# A nanobody against a Pedobacter rhodanese-domain protein, one change at a time

The target is a rhodanese domain-containing protein from unclassified Pedobacter; the binder is a nanobody. No bench experiment stands behind these pages: structures and outcomes alike are computed, each effect being called from how a structure prediction model scores the interface.

Target sequence: MGEADITEIGGEELSVLMESSATLVVDVRELSELPKLNPKVIRQVPMSKFNTYLQTDIPQKNIVLLCQHGIRSVTAAEALNDKYGNTKNIYSLKGGIAKWQNYLKEVQR

Starting nanobody sequence: EVQLVESGGGLVQAGESLRLSCAASGSLSAYSLLGWYRQPPGKQREGVAAILLQTVENYAESVKGRFAISKANAKNTVYLQMNSLRPEDTAVYYCKVVRDDDPYWGQGTQVTVSS

Predicted structure:
């Protein structure tokens, strides 16, 4: 059924969301992948460890998942949406780091 | 191409209200972001208020409780209601929309708040 459709956003929406302390940005790439992002701003939770992460409570209202191309992050967002439903706003970065790399360098400073 | 026409700016006294309008070409449902930004004299442009994905409102801390963003889909128009205006709200106000990951800006409307 279509309930698993995940809202995808671009860099402009991400920029607005990151201005709020109610937003968590999660990078689901494996630790060996490049480029590295700033861990003070973007939390890294590899897909290989994501099921363990799902067992924790996330206090933020907005969660944005990202990966290299925006495919794995949709899967991660679906898992979070199954857990939280309409109690949180859960997004995936459309096109991932590959599309938004220069923009991500600016917004995570 | 997206066209945005702002209106409603002007000179007002501190404590008064203004309502800005932004008429967009095409349906508002086509835009993933509807927003108001401002550029105070001698400062960089800054975000004021936005509607994300048709539903999620976001406000700068300096305007929370005083400003309200809204939209009228039937009129393809985005509004900014500005209450309890202060001299520091003086700026050129810009409407912005995002379509297909591209931002589009209006030409701006001047708001001047005298003490």
């Amino acid at each position: 059924m279509g309930e698993a459709d995940i809202t995808e956003i671009g860099g402009e929406e991400l920029s607005v969301l990151m201005e709020s302390s109610a937003t968590l940005v999660v990078d689901v790439r494996e630790l060996s992948e490049l480029p590295k992002l700033n861990p003070k701003v973007i939390r890294q939770v590899p897909m290989s460890k994501f099921n363990t992460y799902l067992q924790t409570d996330i206090p933020q209202k907005n969660i944005v998942l990202l990966c290299q191309h925006g495919i794995r992050s949709v899967t991660a967002a679906e898992a979070l949406n199954d857990k939280y439903g309409n109690t949180k706003n859960i997004y995936s970065l459309k096109g991932g780091i590959a599309k938004w790399q220069n923009y991500l360098k600016e917004v995570q400073r | 191409e997206v066209q945005l026409v702002e209106s409603g700016g002007g000179l007002v006294q501190a404590g008064e209200s203004l309502r800005l309008s932004c008429a967009a070409s095409g349906s508002l449902s086509a835009y993933s972001l509807l927003g108001w930004y401002r550029q105070p004299p001698g400062k960089q442009r800054e975000g004021v208020a936005a509607i994300l994905l048709q539903t999620v409102e976001n406000y700068a801390e300096s305007v929370k409780g005083r400003f309200a963003i809204s939209k009228a889909n039937a009129k393809n128009t985005v509004y900014l209601q500005m209450n309890s205006l202060r001299p520091e709200d003086t700026a050129v106000y810009y409407c912005k929309v995002v379509r297909d990951d591209d931002p589009y800006w209006g030409q701006g409307t001047q708001v001047t708040v005298s003490s």

Residues are numbered sequentially along each chain, not by an antibody scheme. In the starting design, the nanobody's three binding loops (CDRs) sit on an acidic, partly greasy patch. In CDR1, S32 hydrogen-bonds to target E13 and L33 packs on it. In CDR2, L52 covers E13, V16 and L17, L53 reaches T7, I9 and Y91, and N58 rests on V16. In CDR3, K96 forms a salt bridge with E12, V98 and P103 pack on E12, and D101 pairs with K94 and K99 beside W100. This is the first parent sequence.

## 1. V98Y/D101W

Problem: Can CDR3 take two aromatic rings? V98 packs on target E12. D101 bridges to K94 and K99 and packs on W100, though it also lies near the like-charged E13.

Solution: A large predicted loss, so the parent sequence stays. The model finds no reliable placement, leaving no new contacts to read. One likely factor is that tryptophan cannot replace the negative charge facing the two lysines.

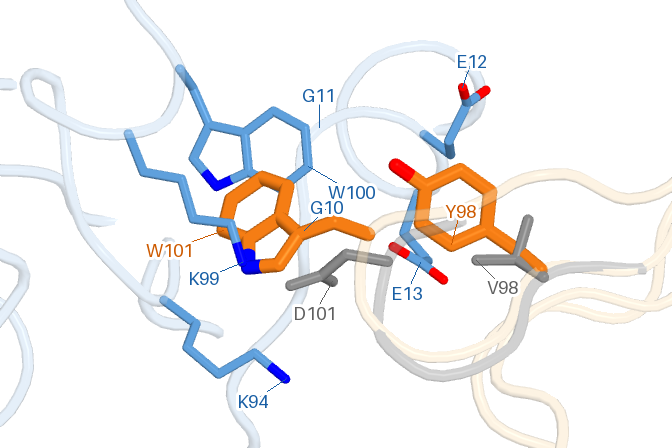
V98Y/D101W laid onto the parent's pose, near target E12, K94, K99 and W100; old side chains are gray, new ones orange and target residues blue. Throughout, dashed lines are the polar contacts of just the one model drawn; the text follows the consensus of the predictions, so the two can differ.

## 2. L33N/K96H

Problem: What if a greasy CDR1 residue and a charged CDR3 residue both become milder polar ones? L33 packs on target E13, and K96 forms a salt bridge with E12.

Solution: Predicted binding is far weaker, and the change is dropped. The modelled complex is too uncertain to show what N33 or H96 would touch. Histidine is mostly uncharged at neutral pH, so a weakened pairing with E12 may contribute, as may the loss of leucine's greasy surface.

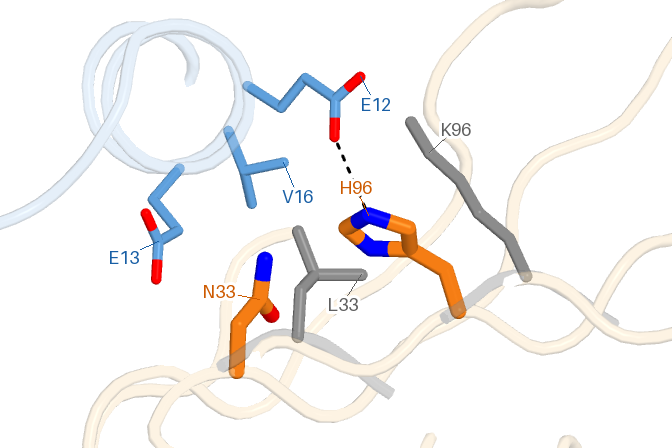
L33N/K96H beside target E12, E13 and V16.

## 3. S32Y/A50M

Problem: Is there room for larger side chains in CDR1 and CDR2? S32 hydrogen-bonds to target E13; A50 only grazes V16.

Solution: The candidate brings a large predicted loss, and the parent sequence is kept. Neither new residue has a trustworthy position. Added bulk at a close-fitting surface is a plausible cause, but the pair cannot say which residue matters more.

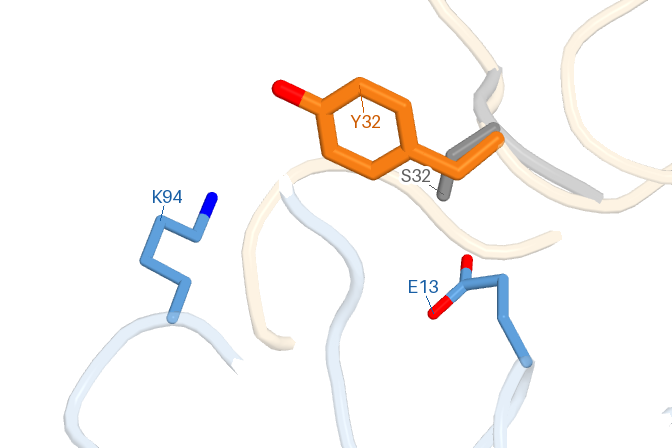
S32Y laid onto the parent's pose, near target E13 and K94.

## 4. K96R/V98H

Problem: Does CDR3 tolerate a different positive residue at 96 together with a polar ring at 98? K96 bridges to target E12, the same residue V98 packs on.

Solution: Again the predicted loss is large, and nothing is carried forward. The contacts cannot be resolved. Since arginine keeps the positive charge, lost charge at 96 is not the explanation; trading apolar valine for polar histidine may be part of it.

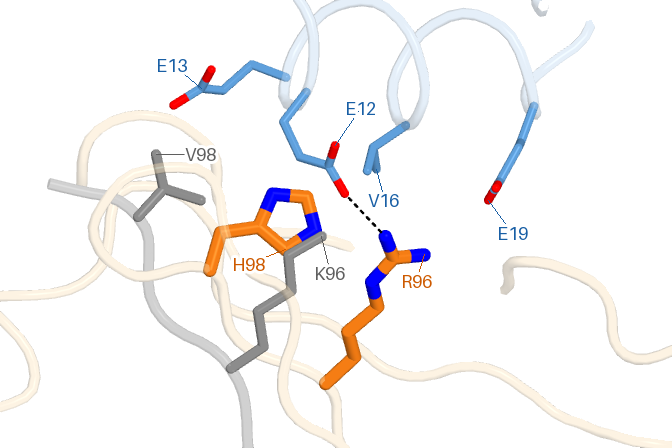
K96R/V98H around target E12, E13, V16 and E19.

## 5. L33Y/L52I

Problem: Can two leucines be reshaped while staying largely hydrophobic? L33 packs on target E13, while L52 covers E13, V16 and L17.

Solution: Predicted binding drops sharply, so the parent sequence remains. No dependable pose emerges for Y33 or I52. Both replacements can still pack on greasy surfaces, which hints that shape matters here as well as hydrophobicity.

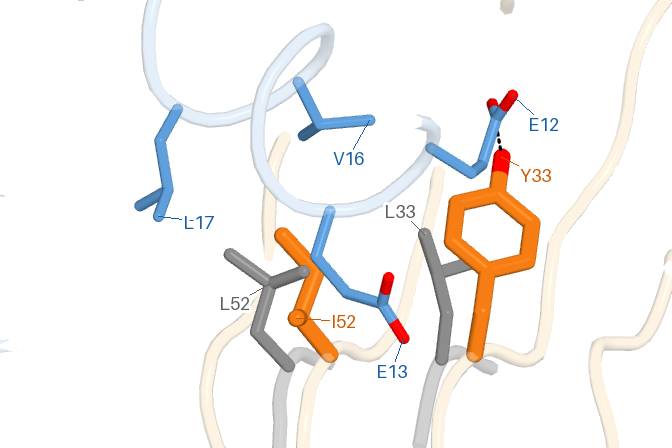
L33Y/L52I near target E12, E13, V16 and L17.

## 6. L52V/T55K

Problem: What happens when CDR2 gets a smaller greasy residue at 52 and a long, charged one at 55? L52 packs on target E13, V16 and L17; T55 has no steady contact.

Solution: This one is a predicted gain, and the candidate becomes the parent sequence. V52 keeps all three of its partners, and K55 hydrogen-bonds to N89. Nearby, A50 now packs on V16, V56 on L17, and N58 hydrogen-bonds to E19. The new reach of K55 probably helps, though the two changes are not separated.

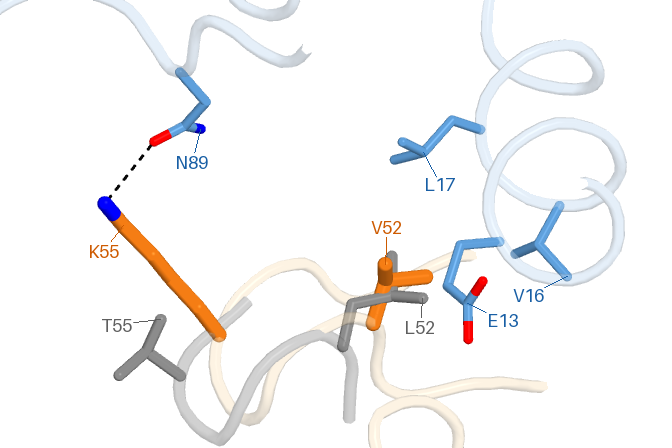
L52V/T55K with target E13, V16, L17 and N89.

## 7. S32W/V98T

Problem: Could a large aromatic in CDR1 work alongside a more polar residue in CDR3? S32 hydrogen-bonds to and packs on target E13; V98 packs on E12.

Solution: It scores as a large predicted loss and is set aside. The model cannot settle the complex, so the fate of both contacts is unknown. Tryptophan is far bulkier than serine, and crowding beside E13 is a reasonable suspicion.

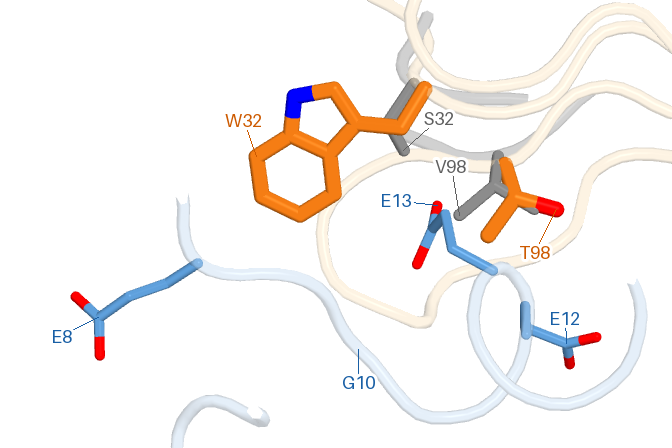
S32W/V98T laid onto the parent's pose, near target E8, G10, E12 and E13.

## 8. V52L/P103L

Problem: Does leucine belong back at 52, with a second leucine at 103? V52 packs on target E13, V16 and L17, and P103 packs on E12.

Solution: Predicted binding is much weaker; the parent sequence keeps V52 and P103. No new contact can be trusted. Leucine at 52 was workable in the starting design, so suspicion leans towards P103L, perhaps because flexible leucine lacks proline's rigidity.

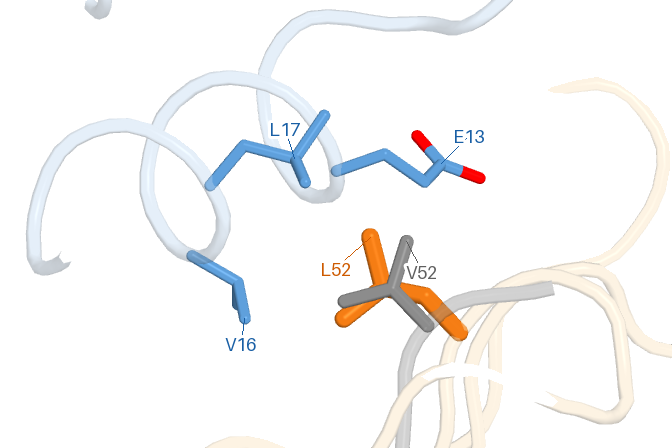
V52L beside target E13, V16 and L17.

## 9. L33E/V98I

Problem: What does an acid do at 33, with a slightly larger greasy residue at 98? L33 packs on target E12 and V16, and V98 also packs on E12.

Solution: A large predicted loss follows, and the change is rejected. The interface is not confidently modelled. Glutamate would put a negative charge where leucine faces acidic E12, so repulsion is a likely contributor.

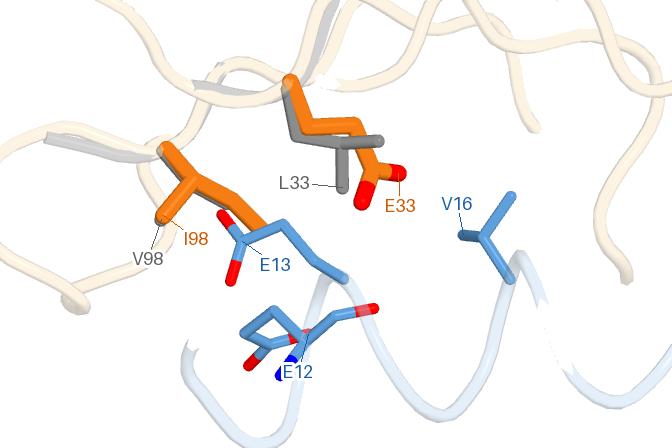
L33E/V98I laid onto the parent's pose, near target E12, E13 and V16.

## 10. Q54H/N58E

Problem: Can an acid do asparagine's job at the edge of CDR2? N58 packs on target V16 and hydrogen-bonds to E19; Q54 touches nothing steadily.

Solution: There is essentially no predicted change, and the parent sequence stands. E58 still packs on V16 but hydrogen-bonds to S20 instead of E19. H54 remains without a steady contact, and S32 no longer packs on E13. Exchanging one hydrogen bond for another may explain the even result.

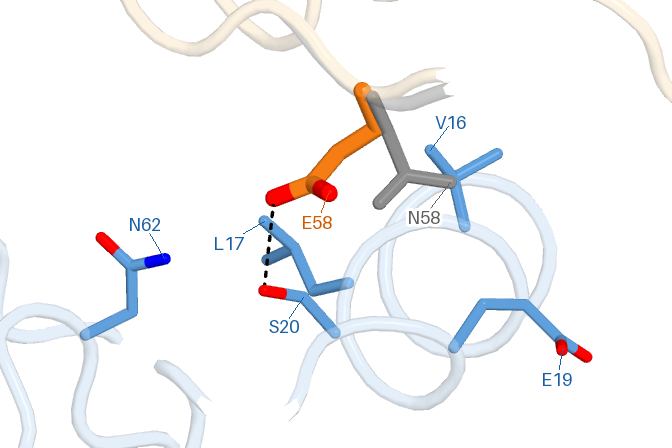
N58E near target V16, L17, E19, S20 and N62.

## 11. A30Q/L53K

Problem: Is leucine the best fit at 53, where CDR2 meets a target loop? L53 packs on target T7 and Y91; A30 has no steady contact.

Solution: Predicted binding is stronger, and both changes join the parent sequence. K53 packs on T7 and I9, and its side chain hydrogen-bonds to the backbone of E8. Q30 still touches nothing steadily. Elsewhere, L33 gains packing on E13, V56 shifts from L17 to N89, and N58 loses its bond to E19. Lysine's ability to pack and hydrogen-bond at once is the likeliest benefit, though A30Q was not tested alone.

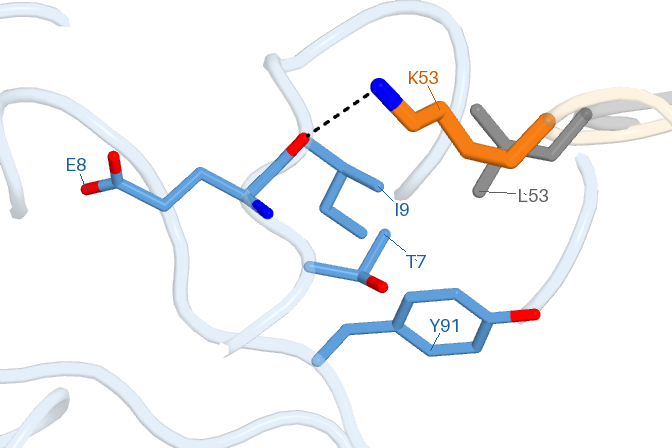
L53K with target T7, E8, I9 and Y91.

## 12. V98A/P103R

Problem: Can CDR3 give up bulk at 98 and take a positive charge at 103? V98 and P103 both pack on target E12.

Solution: The answer is a large predicted loss, and the parent sequence is unchanged. Where A98 and R103 would sit is unclear. Arginine's charge should suit acidic E12, so charge does not account for the result; alanine's smaller greasy surface might.

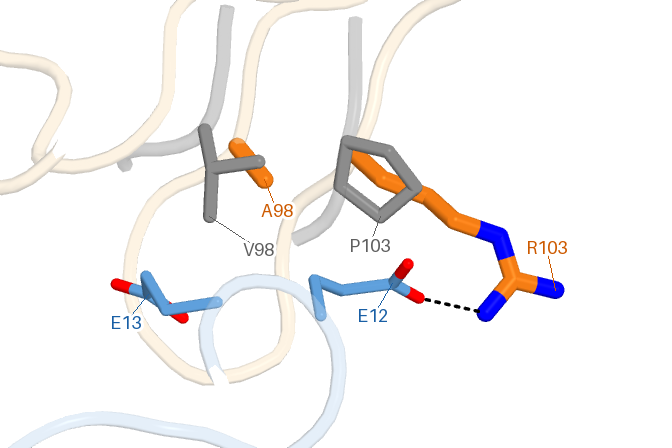
V98A/P103R beside target E12 and E13.

## 13. V98I/P103T

Problem: What if 98 grows slightly and 103 becomes a small polar residue? Here too, V98 and P103 start out packed on target E12.

Solution: Predicted binding is far weaker, so neither change is kept. Yet this time contacts are visible: I98 packs on E12 and E13, and T103 hydrogen-bonds to E12. K55 also packs on N89, V56 on L17, and N58 regains its bond to E19, while K53 loses its bond to the E8 backbone. These contacts do not explain so large a drop.

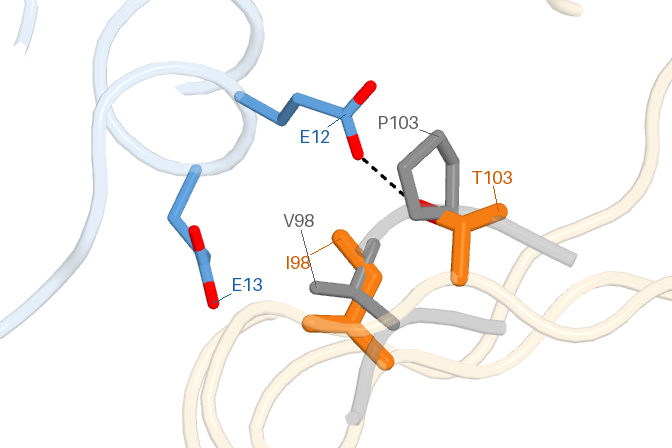
V98I/P103T near target E12 and E13.

## 14. L33I/V56D

Problem: Will a branched residue replace leucine at 33 while an acid replaces valine at 56? L33 packs on target E12, E13 and V16; V56 packs on N89.

Solution: The predicted loss is large, and the parent sequence holds. I33 still packs on E12 and E13 but not V16, and D56 hydrogen-bonds to Y91 rather than packing on N89. Less greasy contact may be to blame, with the two changes' shares unknown.

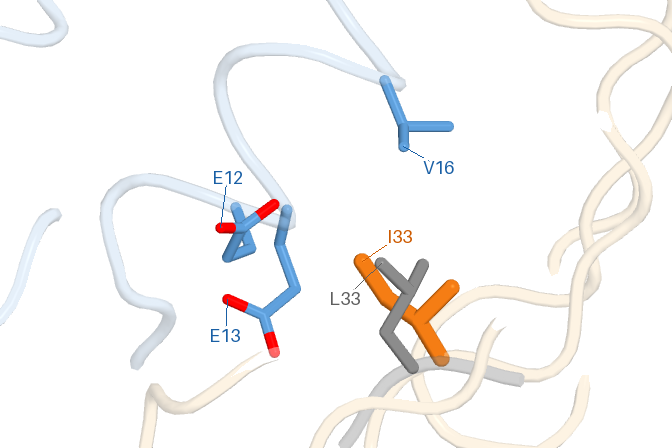
L33I beside target E12, E13 and V16.

## 15. S32F/K96L

Problem: Can greasy side chains stand in for two polar partners of the acidic helix? S32 hydrogen-bonds to and packs on target E13; K96 bridges to E12.

Solution: They bring a large predicted loss and are not adopted. The model offers no firm pose. Neither phenylalanine's nor leucine's side chain can hydrogen-bond or pair with an acid, a probable reason for the drop.

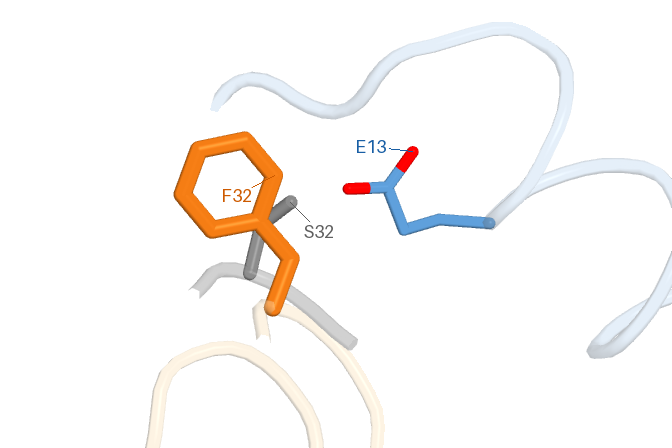
S32F near target E13.

## 16. Q54H/N58V

Problem: Would a greasy residue suit 58 better than a polar one? N58 packs on target V16 and hydrogen-bonds to its backbone; Q54 has no steady contact.

Solution: A predicted gain, and the candidate becomes the parent sequence. V58 packs on V16, L17 and S20, while K55 adds packing on N89 and V56 on L17. H54 still touches nothing steadily, and S32 loses its packing on E13. Wider greasy contact plausibly outweighs the lost hydrogen bond.

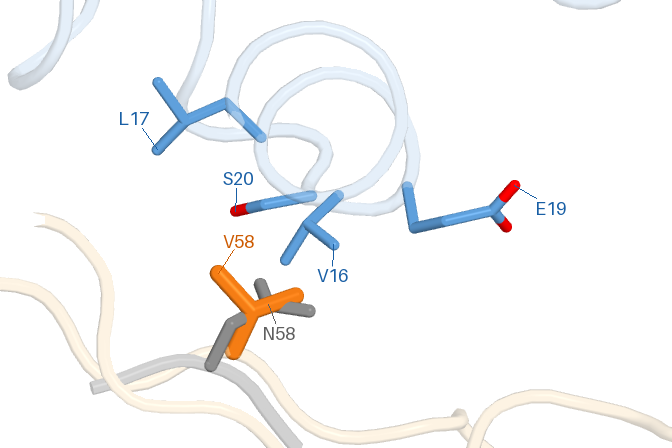
N58V with target V16, L17, E19 and S20.

## The final design and what this target wants

The best design overall carries A30Q, L52V, L53K, Q54H, T55K and N58V, a large predicted gain over the start.

Final nanobody sequence: EVQLVESGGGLVQAGESLRLSCAASGSLSQYSLLGWYRQPPGKQREGVAAIVKHKVEVYAESVKGRFAISKANAKNTVYLQMNSLRPEDTAVYYCKVVRDDDPYWGQGTQVTVSS

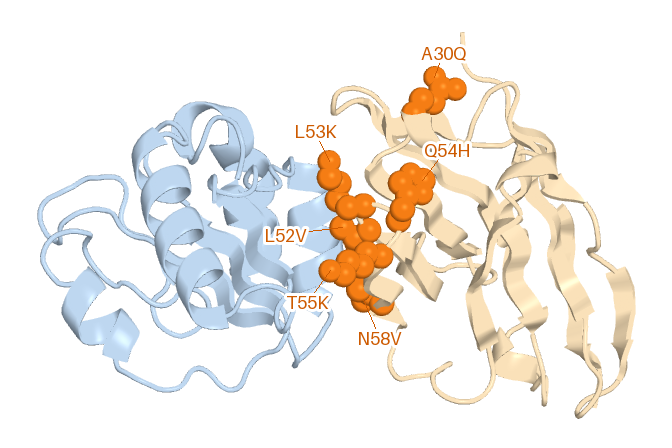
The whole final complex, with the target pale blue, the binder pale orange and the side chains that differ from the start shown as orange spheres.

The predictions favor leaving the contacts with the acidic helix alone. That means a small polar residue at 32, leucine at 33, lysine at 96, valine at 98, aspartate at 101 and proline at 103. Every replacement tried at these positions came with a large predicted loss, but always in a pair, so no single position is proven critical. Aromatics at 32, an acid at 33 and loss of positive charge at 96 look especially unpromising, and even K96R failed alongside V98H.

CDR2 is where predicted gains arise. Compact, greasy side chains at 52 and 58 suit V16 and L17, while lysines at 53 and 55 suit the polar rim, packing on T7 and I9 and reaching N89. Valine at 56 seems worth keeping, since its one replacement, aspartate, came with a large predicted loss beside L33I. Changes at 30 and 54 make no steady contact, so their value remains open.